# Design review: a minibinder for a Nocardioides cupin domain-containing protein

The target was a cupin domain-containing protein from Nocardioides.

Target sequence: MEEPTYLPGLIGMLEPFEDKPRAQNVLVAQDAHVVLFEFAAGQTLHEHQAHHAVIVQCLAGHLRFEVGGAEHDLRPGDLIHLPPKLPHAVHALDDSTMTVTMLVAGER

Starting binder: MSYEEVKELFGERVLTILYAEQLNVRGKKKTKEPVILEPVKVGGLHLIPYYLNGKLYAKIYNEEENKRYTFLIDFKKEEFELIKQ

Folding the sequences together gives this model.
């Protein structure tokens, strides 16, 4: 059985790049991987897709999430689930911190 | 090589780590030298991701086999090209 992992202090951990958000792997467990994103206001994570289904959460700030021809606001406490390989894009309205949890259960 | 072929060779964790590095690749601007990213160890594999001319590459050293691989990585197309030495 895998040991628990404790990750304090995710908000403010990263500095965004000058011209795009910064991403970092912060948890790589057997059944889930978490990528942390830090945005400066106005930055965009342009349309892309993940191989796995994902859960996206805003931890701080305000993001505009674009998927399937729709827009969703993500503020702290908001969550969106995406099935595998669904194209999406994210635009920061404010300095923002976002997590993406990749659902990789059963992979070794 | 396909996503599944690389997964079978190196495991899923290698792929998800490299995926996050691809999200950090900056532009298609030409660079004269590779930009070396943070090395990562996954079991007996040592990964050195880098980008060159807006493309993500990874050097992977398998310490048990004493073998080295270099891949050009494209997660959008899910294409992984082994670069011959």
């Amino acid at each position: 059985m895998e040991e628990p992992t404790y990750l304090p202090g995710l908000i403010g951990m990263l500095e965004p790049f000058e011209d795009k958000p910064r991403a970092q792997n912060v948890l790589v467990a057997q059944d889930a991987h978490v990528v942390l994103f830090e945005f400066a206001a106005g930055q965009t994570l342009h349309e892309h897709q993940a191989h796995h289904a994902v859960i996206v959460q805003c931890l701080a700030g305000h993001l505009r999430f674009e998927v399937g021809g729709a827009e969703h606001d993500l503020r702290p406490g908001d969550l969106i689930h995406l099935p595998p390989k669904l194209p999406h894009a994210v635009h920061a309205l404010d300095d923002s911190t976002m997590t993406v949890t990749m659902l990789v259960a059963g992979e070794r | 090589m396909s996503y599944e072929e690389v997964k079978e060779l190196f495991g899923e964790r290698v792929l998800t780590i490299l995926y996050a590095e691809q999200l950090n690749v900056r532009g298609k601007k030409k660079t004269k030298e590779p930009v070396i990213l943070e090395p990562v160890k996954v079991g007996g594999l040592h990964l050195i991701p880098y980008y060159l001319n807006g493309k993500l590459y990874a050097k992977i050293y398998n310490e048990e086999e004493n073998k080295r691989y270099t891949f050009l990585i494209d997660f959008k197309k899910e294409e992984f090209e082994l670069i011959k030495q």

All structures and binding effects described here were computed, not measured.

## The second helix and its flanks

Round 1 put glutamine in place of the binder's Arg26, a loop residue that formed a salt bridge with target Asp19 and lay against Lys20. The predicted effect on binding was a probable improvement, and the change entered the baseline. Gln26 rested against target His46 and hydrogen-bonded to the backbone of His46 and Glu47. Its shorter, neutral side chain apparently suited that backbone well enough to outweigh the lost salt bridge.

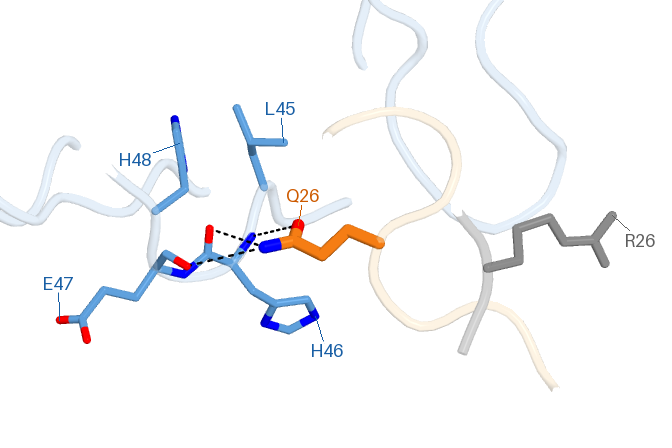
Glutamine in place of Arg26 near target His46 and Glu47, with the old side chain gray, the new one orange and target residues blue. The close-ups each come from a single predicted structure, whose polar contacts are dashed; the text counts only contacts that most of the models share.

Round 2 tried asparagine in place of the binder's Glu12, which hydrogen-bonded to target His52 and also touched His33, Val104 and Glu107. This variant was predicted to bind far more loosely. Asn12 kept the hydrogen bond but no longer reached His33 or Glu107, so lost length or charge may have mattered.

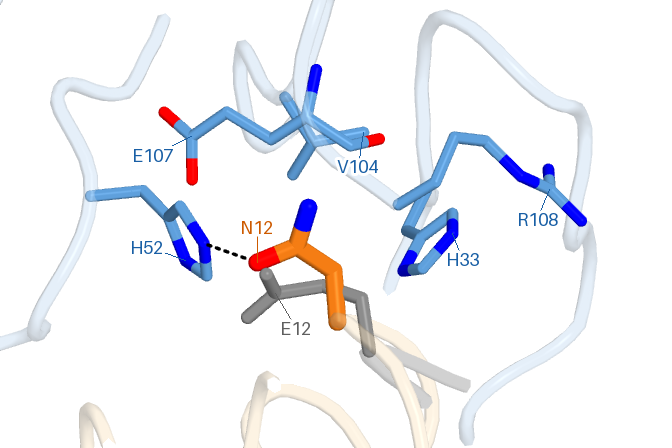
Asparagine in place of Glu12, with target His33, His52, Val104 and Glu107.

Round 3 placed tryptophan at the binder's Ala20, which sat against target Ala23 and Gln24. For predicted binding, the change was severely detrimental. No reliable bound arrangement emerged, plausibly because the large indole ring could not fit where a methyl group had been.

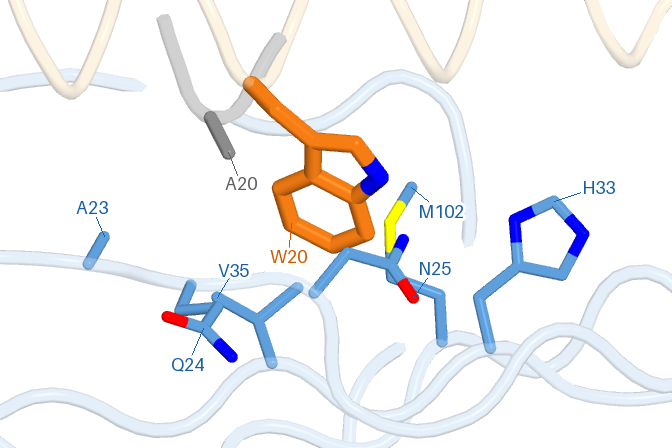
Tryptophan in place of Ala20, with target Ala23, Gln24 and Asn25.

## The rim around target His51 and Glu107

Round 4 used glutamine in place of the binder's Glu78, which lay against and hydrogen-bonded to target His51 and formed a salt bridge with Lys85. The variant was expected to bind much less tightly than the baseline. Gln78 retained the hydrogen bond but lost the packing and the salt bridge. Since the two side chains are similar in size, the missing negative charge was the likely cause.

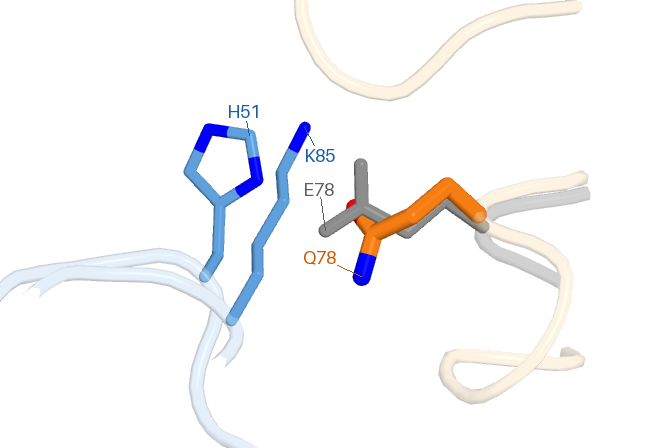
Glutamine in place of Glu78, with target His51 and Lys85.

Round 5 combined tryptophan in place of the binder's Gly11, which grazed target Arg108, with phenylalanine in place of Arg13, which rested on target Val28. The prediction was a probable impairment, and a large one. The complex could not be modelled with confidence. Added bulk or the loss of a flexible loop glycine might explain this, but neither change was tested alone.

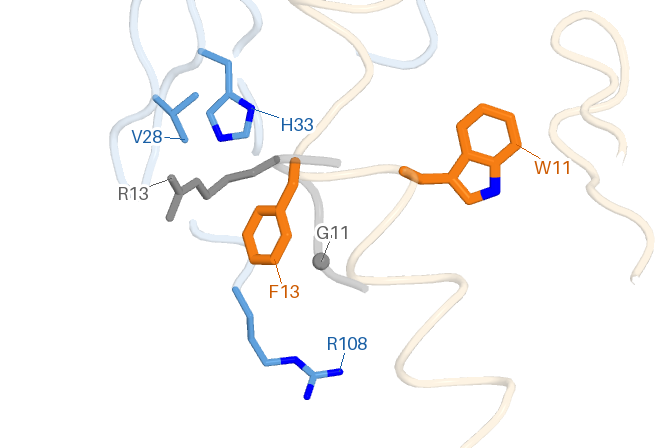
Tryptophan in place of Gly11 and phenylalanine in place of Arg13, overlaid on the earlier pose with target Val28, His33 and Arg108.

Round 6 introduced serine in place of the binder's Lys7, a first-helix residue touching target Glu107. This binder was predicted to hold the target more tightly and became the baseline. Ser7 made no lasting contact, and the binder's Glu12 lost some packing, so the contacts did not explain the gain.

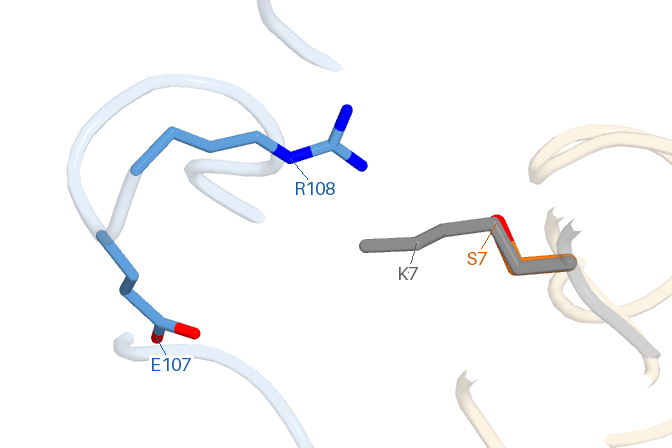
Serine in place of Lys7, with target Glu107 and Arg108.

## The hydrophobic center and its edges

Round 7 tried arginine in place of the binder's Leu23, which nestled against target Phe37, Leu45 and His48 and made a backbone hydrogen bond to Lys20. In terms of modelled binding, the change was detrimental. Arg23 kept all these partners, suggesting that the cost lay in bringing a charged group into a largely nonpolar site.

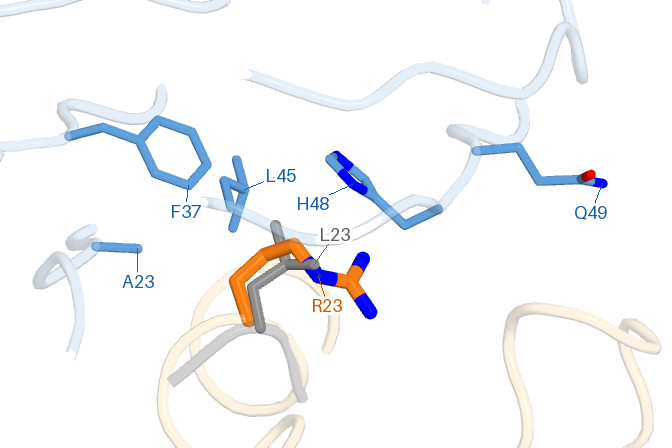
Arginine in place of Leu23, with target Phe37, Leu45 and His48.

Round 8 put glutamine in place of the binder's Tyr3, which leaned on target His51 and hydrogen-bonded to His52. The variant was computed to bind less tightly than the baseline. Gln3 held no persistent contact, and contacts shifted along the second helix. The aromatic ring and its hydroxyl had probably helped anchor this edge.

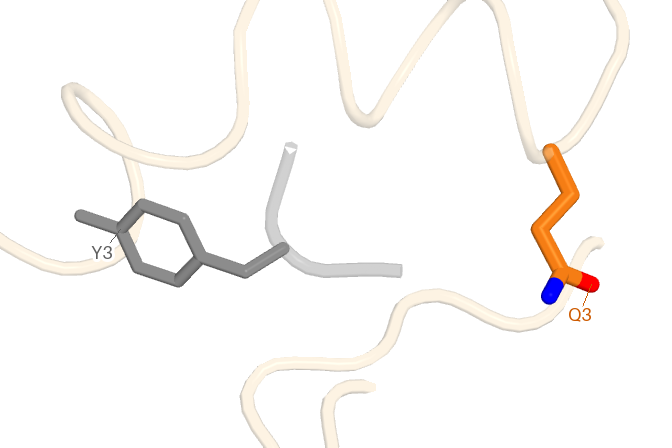
Glutamine in place of Tyr3, with the old binder overlaid on the new pose and no target residue near enough to draw.

Round 9 paired tryptophan in place of the binder's Tyr19, which contacted target Ala50 and Met102, with phenylalanine in place of Lys76, which only brushed target Gln49. The pair was predicted to be a large improvement, and both changes joined the baseline. Trp19 kept the old contacts, extended to target Val35 and Phe37, and hydrogen-bonded to the Gln49 backbone, while Phe76 settled against target His48. Fuller burial of nonpolar surface was the likely reason, though the credit could not be divided between them.

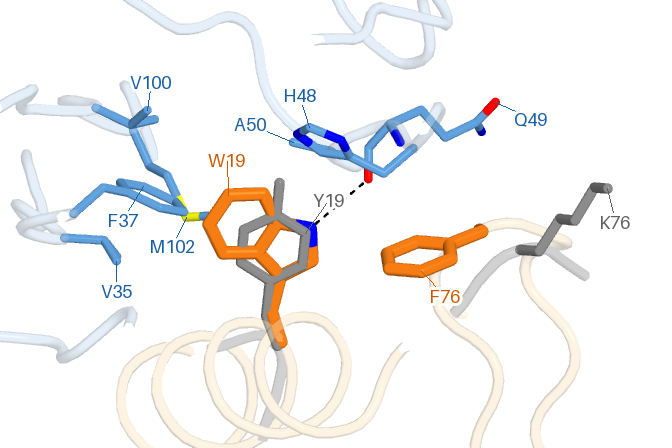
Tryptophan in place of Tyr19 and phenylalanine in place of Lys76, with target Val35, Phe37, His48, Gln49, Ala50 and Met102.

## The periphery

Round 10 placed proline at the binder's Lys30, a loop position with no regular target contact. This binder was predicted to bind about as well as the baseline, which stood. Pro30 also stayed clear of the target, and the loop apparently tolerated its rigidity.

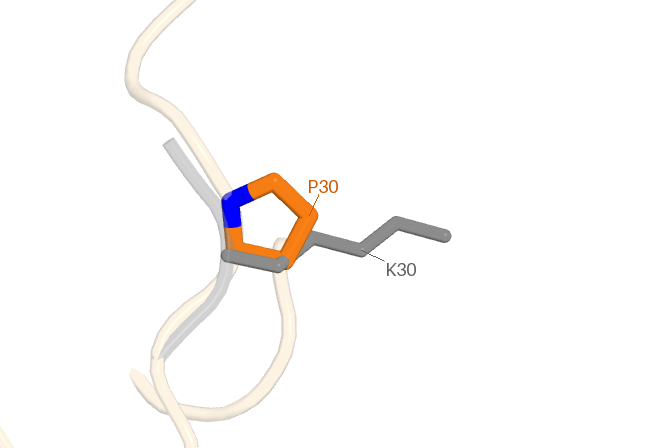
Proline in place of Lys30, with no target residue near enough to draw.

Round 11 combined glutamate in place of the binder's Arg13, which touched target Val28, with glutamine in place of Val40, a strand residue off the interface. For expected binding, the pair was neutral and was not kept. Glu13 still met Val28 and Gln40 remained away from the target, suggesting that the Val28 contact did not depend on the sign of the charge.

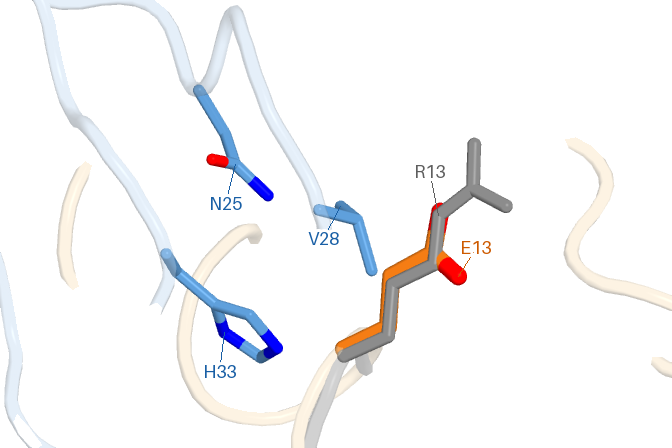
Glutamate in place of Arg13, with target Asn25, Val28 and His33.

Round 12 used lysine in place of the binder's Glu33, another loop residue without a stable target partner. The variant was predicted to bind about as tightly as the baseline and was set aside. Lys33 found no partner either, which probably explained why reversing the charge mattered so little.

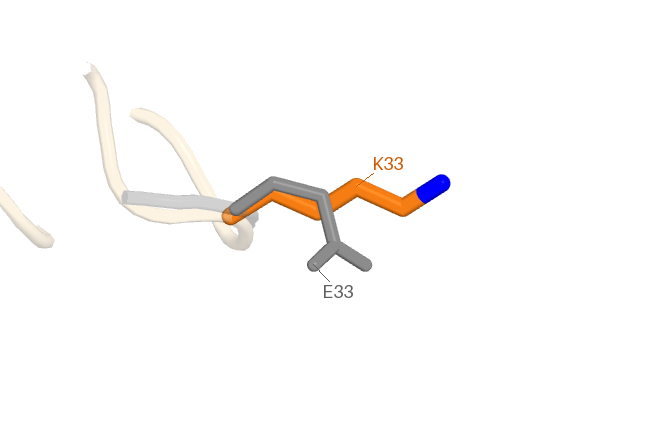
Lysine in place of Glu33, with no target residue near enough to draw.

## Contacts with the target's loops

Round 13 tried glutamate in place of the binder's Asn24, which lay against target Phe17 and Ala23, hydrogen-bonded to the Ala23 backbone, and bonded through its own backbone to Lys20. The forecast for binding was a probable impairment, and a severe one. Glu24 kept Phe17 and Lys20 but lost Ala23, and the binder's Ala20 and Leu23 also shed contacts. Glutamate is longer and cannot donate a side-chain hydrogen bond, which likely unseated this end of the helix.

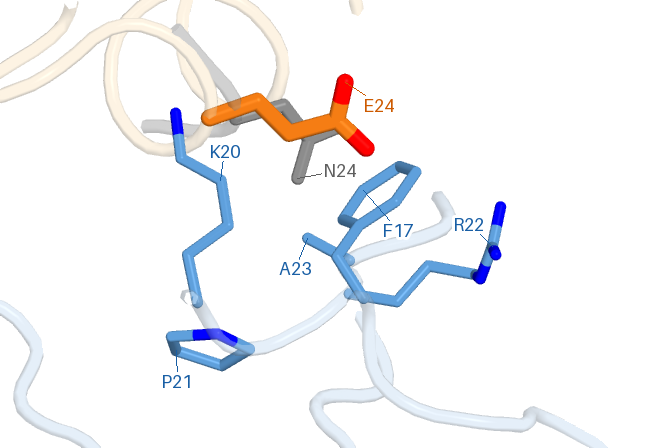
Glutamate in place of Asn24, with target Phe17, Lys20 and Ala23.

Round 14 put histidine in place of the binder's Phe75, a loop residue in faint contact with target Gln49. This binder was predicted to bind much more loosely. His75 gained a hydrogen bond to the Gln49 backbone, but the binder's Tyr3, Glu4 and Glu12 lost contacts around target His51 and His52. Phe75 may have supported the binder's own packing, although the contacts could not establish that.

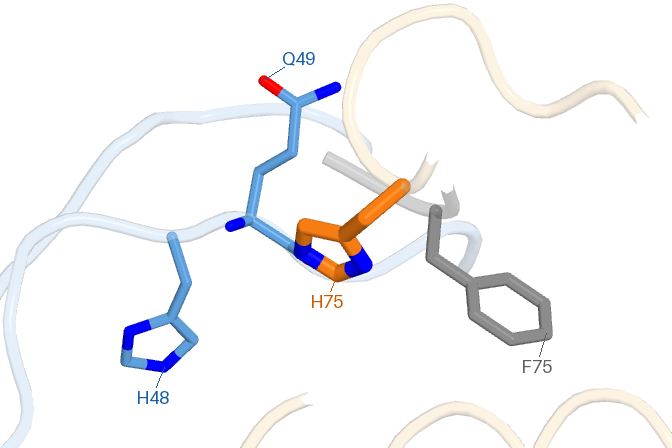
Histidine in place of Phe75, with target His48 and Gln49.

Round 15 again used glutamate in place of the binder's Arg13, beside target Val28, now with aspartate in place of Glu79, which had no consistent target contact. Where computed binding was concerned, the changes were neutral, and the baseline remained. Glu13 preserved the Val28 contact and Asp79 stayed off the interface, consistent with tolerance at both positions.

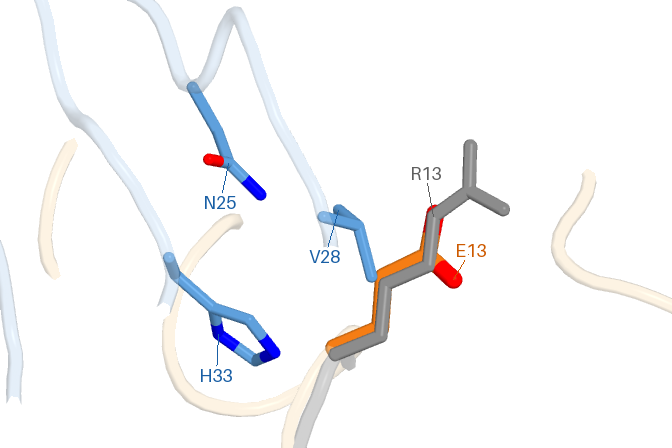
Glutamate in place of Arg13, shown with target Asn25, Val28 and His33.

Round 16 paired asparagine in place of the binder's Glu4, which hydrogen-bonded to target His51, with tyrosine in place of Phe76, which rested on target His48. The variant was expected to bind about as tightly as the baseline and was not adopted. Asn4 scarcely reached His51, while Tyr76 kept His48, added Gln49 and Pro87, and hydrogen-bonded to Glu47. The binder's Gln26 lost its own bond to Glu47, so gains and losses may have cancelled.

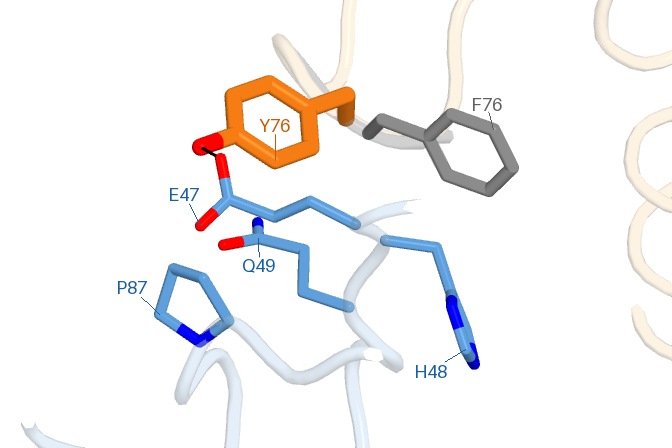
Tyrosine in place of Phe76, with target Glu47, His48, Gln49 and Pro87.

Round 17 combined asparagine in place of the binder's Glu12, hydrogen-bonded to target His52, with glutamine in place of Leu23, seated against target Phe37, Leu45 and His48. The predicted result was a probable impairment. Asn12 lost the hydrogen bond and Gln23 lost Leu45. Either could have contributed, given the earlier predictions for asparagine at position 12 and a polar side chain at position 23.

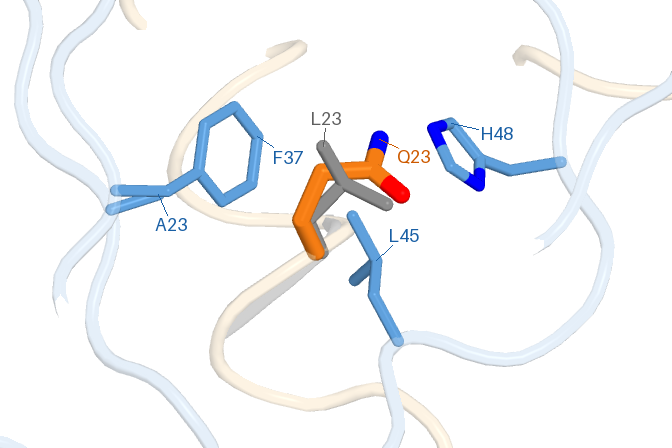
Glutamine in place of Leu23, with target Phe37, Leu45 and His48.

## The interface as a whole

The best design was the baseline from round 9, with serine in place of Lys7, tryptophan in place of Tyr19, glutamine in place of Arg26 and phenylalanine in place of Lys76. It was predicted to bind far better than the starting binder, with a confidently modelled interface.

Final binder: MSYEEVSELFGERVLTILWAEQLNVQGKKKTKEPVILEPVKVGGLHLIPYYLNGKLYAKIYNEEENKRYTFLIDFFKEEFELIKQ

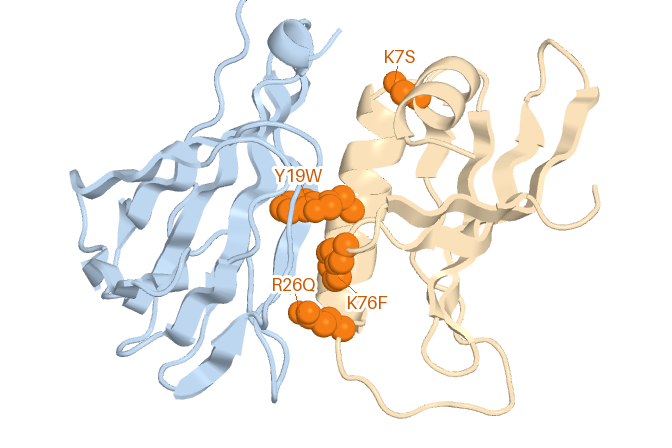
The final complex, with the target pale blue, the binder pale orange and the changed side chains as orange spheres.

The predictions favored a nonpolar center on the binder's second helix: Trp19 against target Val35, Phe37, Ala50 and Met102, and Leu23 against Phe37, Leu45 and His48. Trp19 was only assessed alongside an aromatic residue at binder position 76, next to target His48. Position 20 appeared to need a small side chain. Around this center, the models preferred neutral amides at binder positions 24 and 26 to bond to the target backbone, and Tyr3, Glu12 and Glu78 facing target His51 and His52. They also favored serine over lysine at position 7 and keeping Phe75.

Changes to avoid in the binder, on these predictions, were bulk at position 20 or at 11 and 13 together, polar residues at 23, glutamate at 24, histidine at 75, and amides at 3, 12 or 78. The changes tried at positions 30, 33, 40 and 79, and charge reversal at 13, offered no predicted benefit.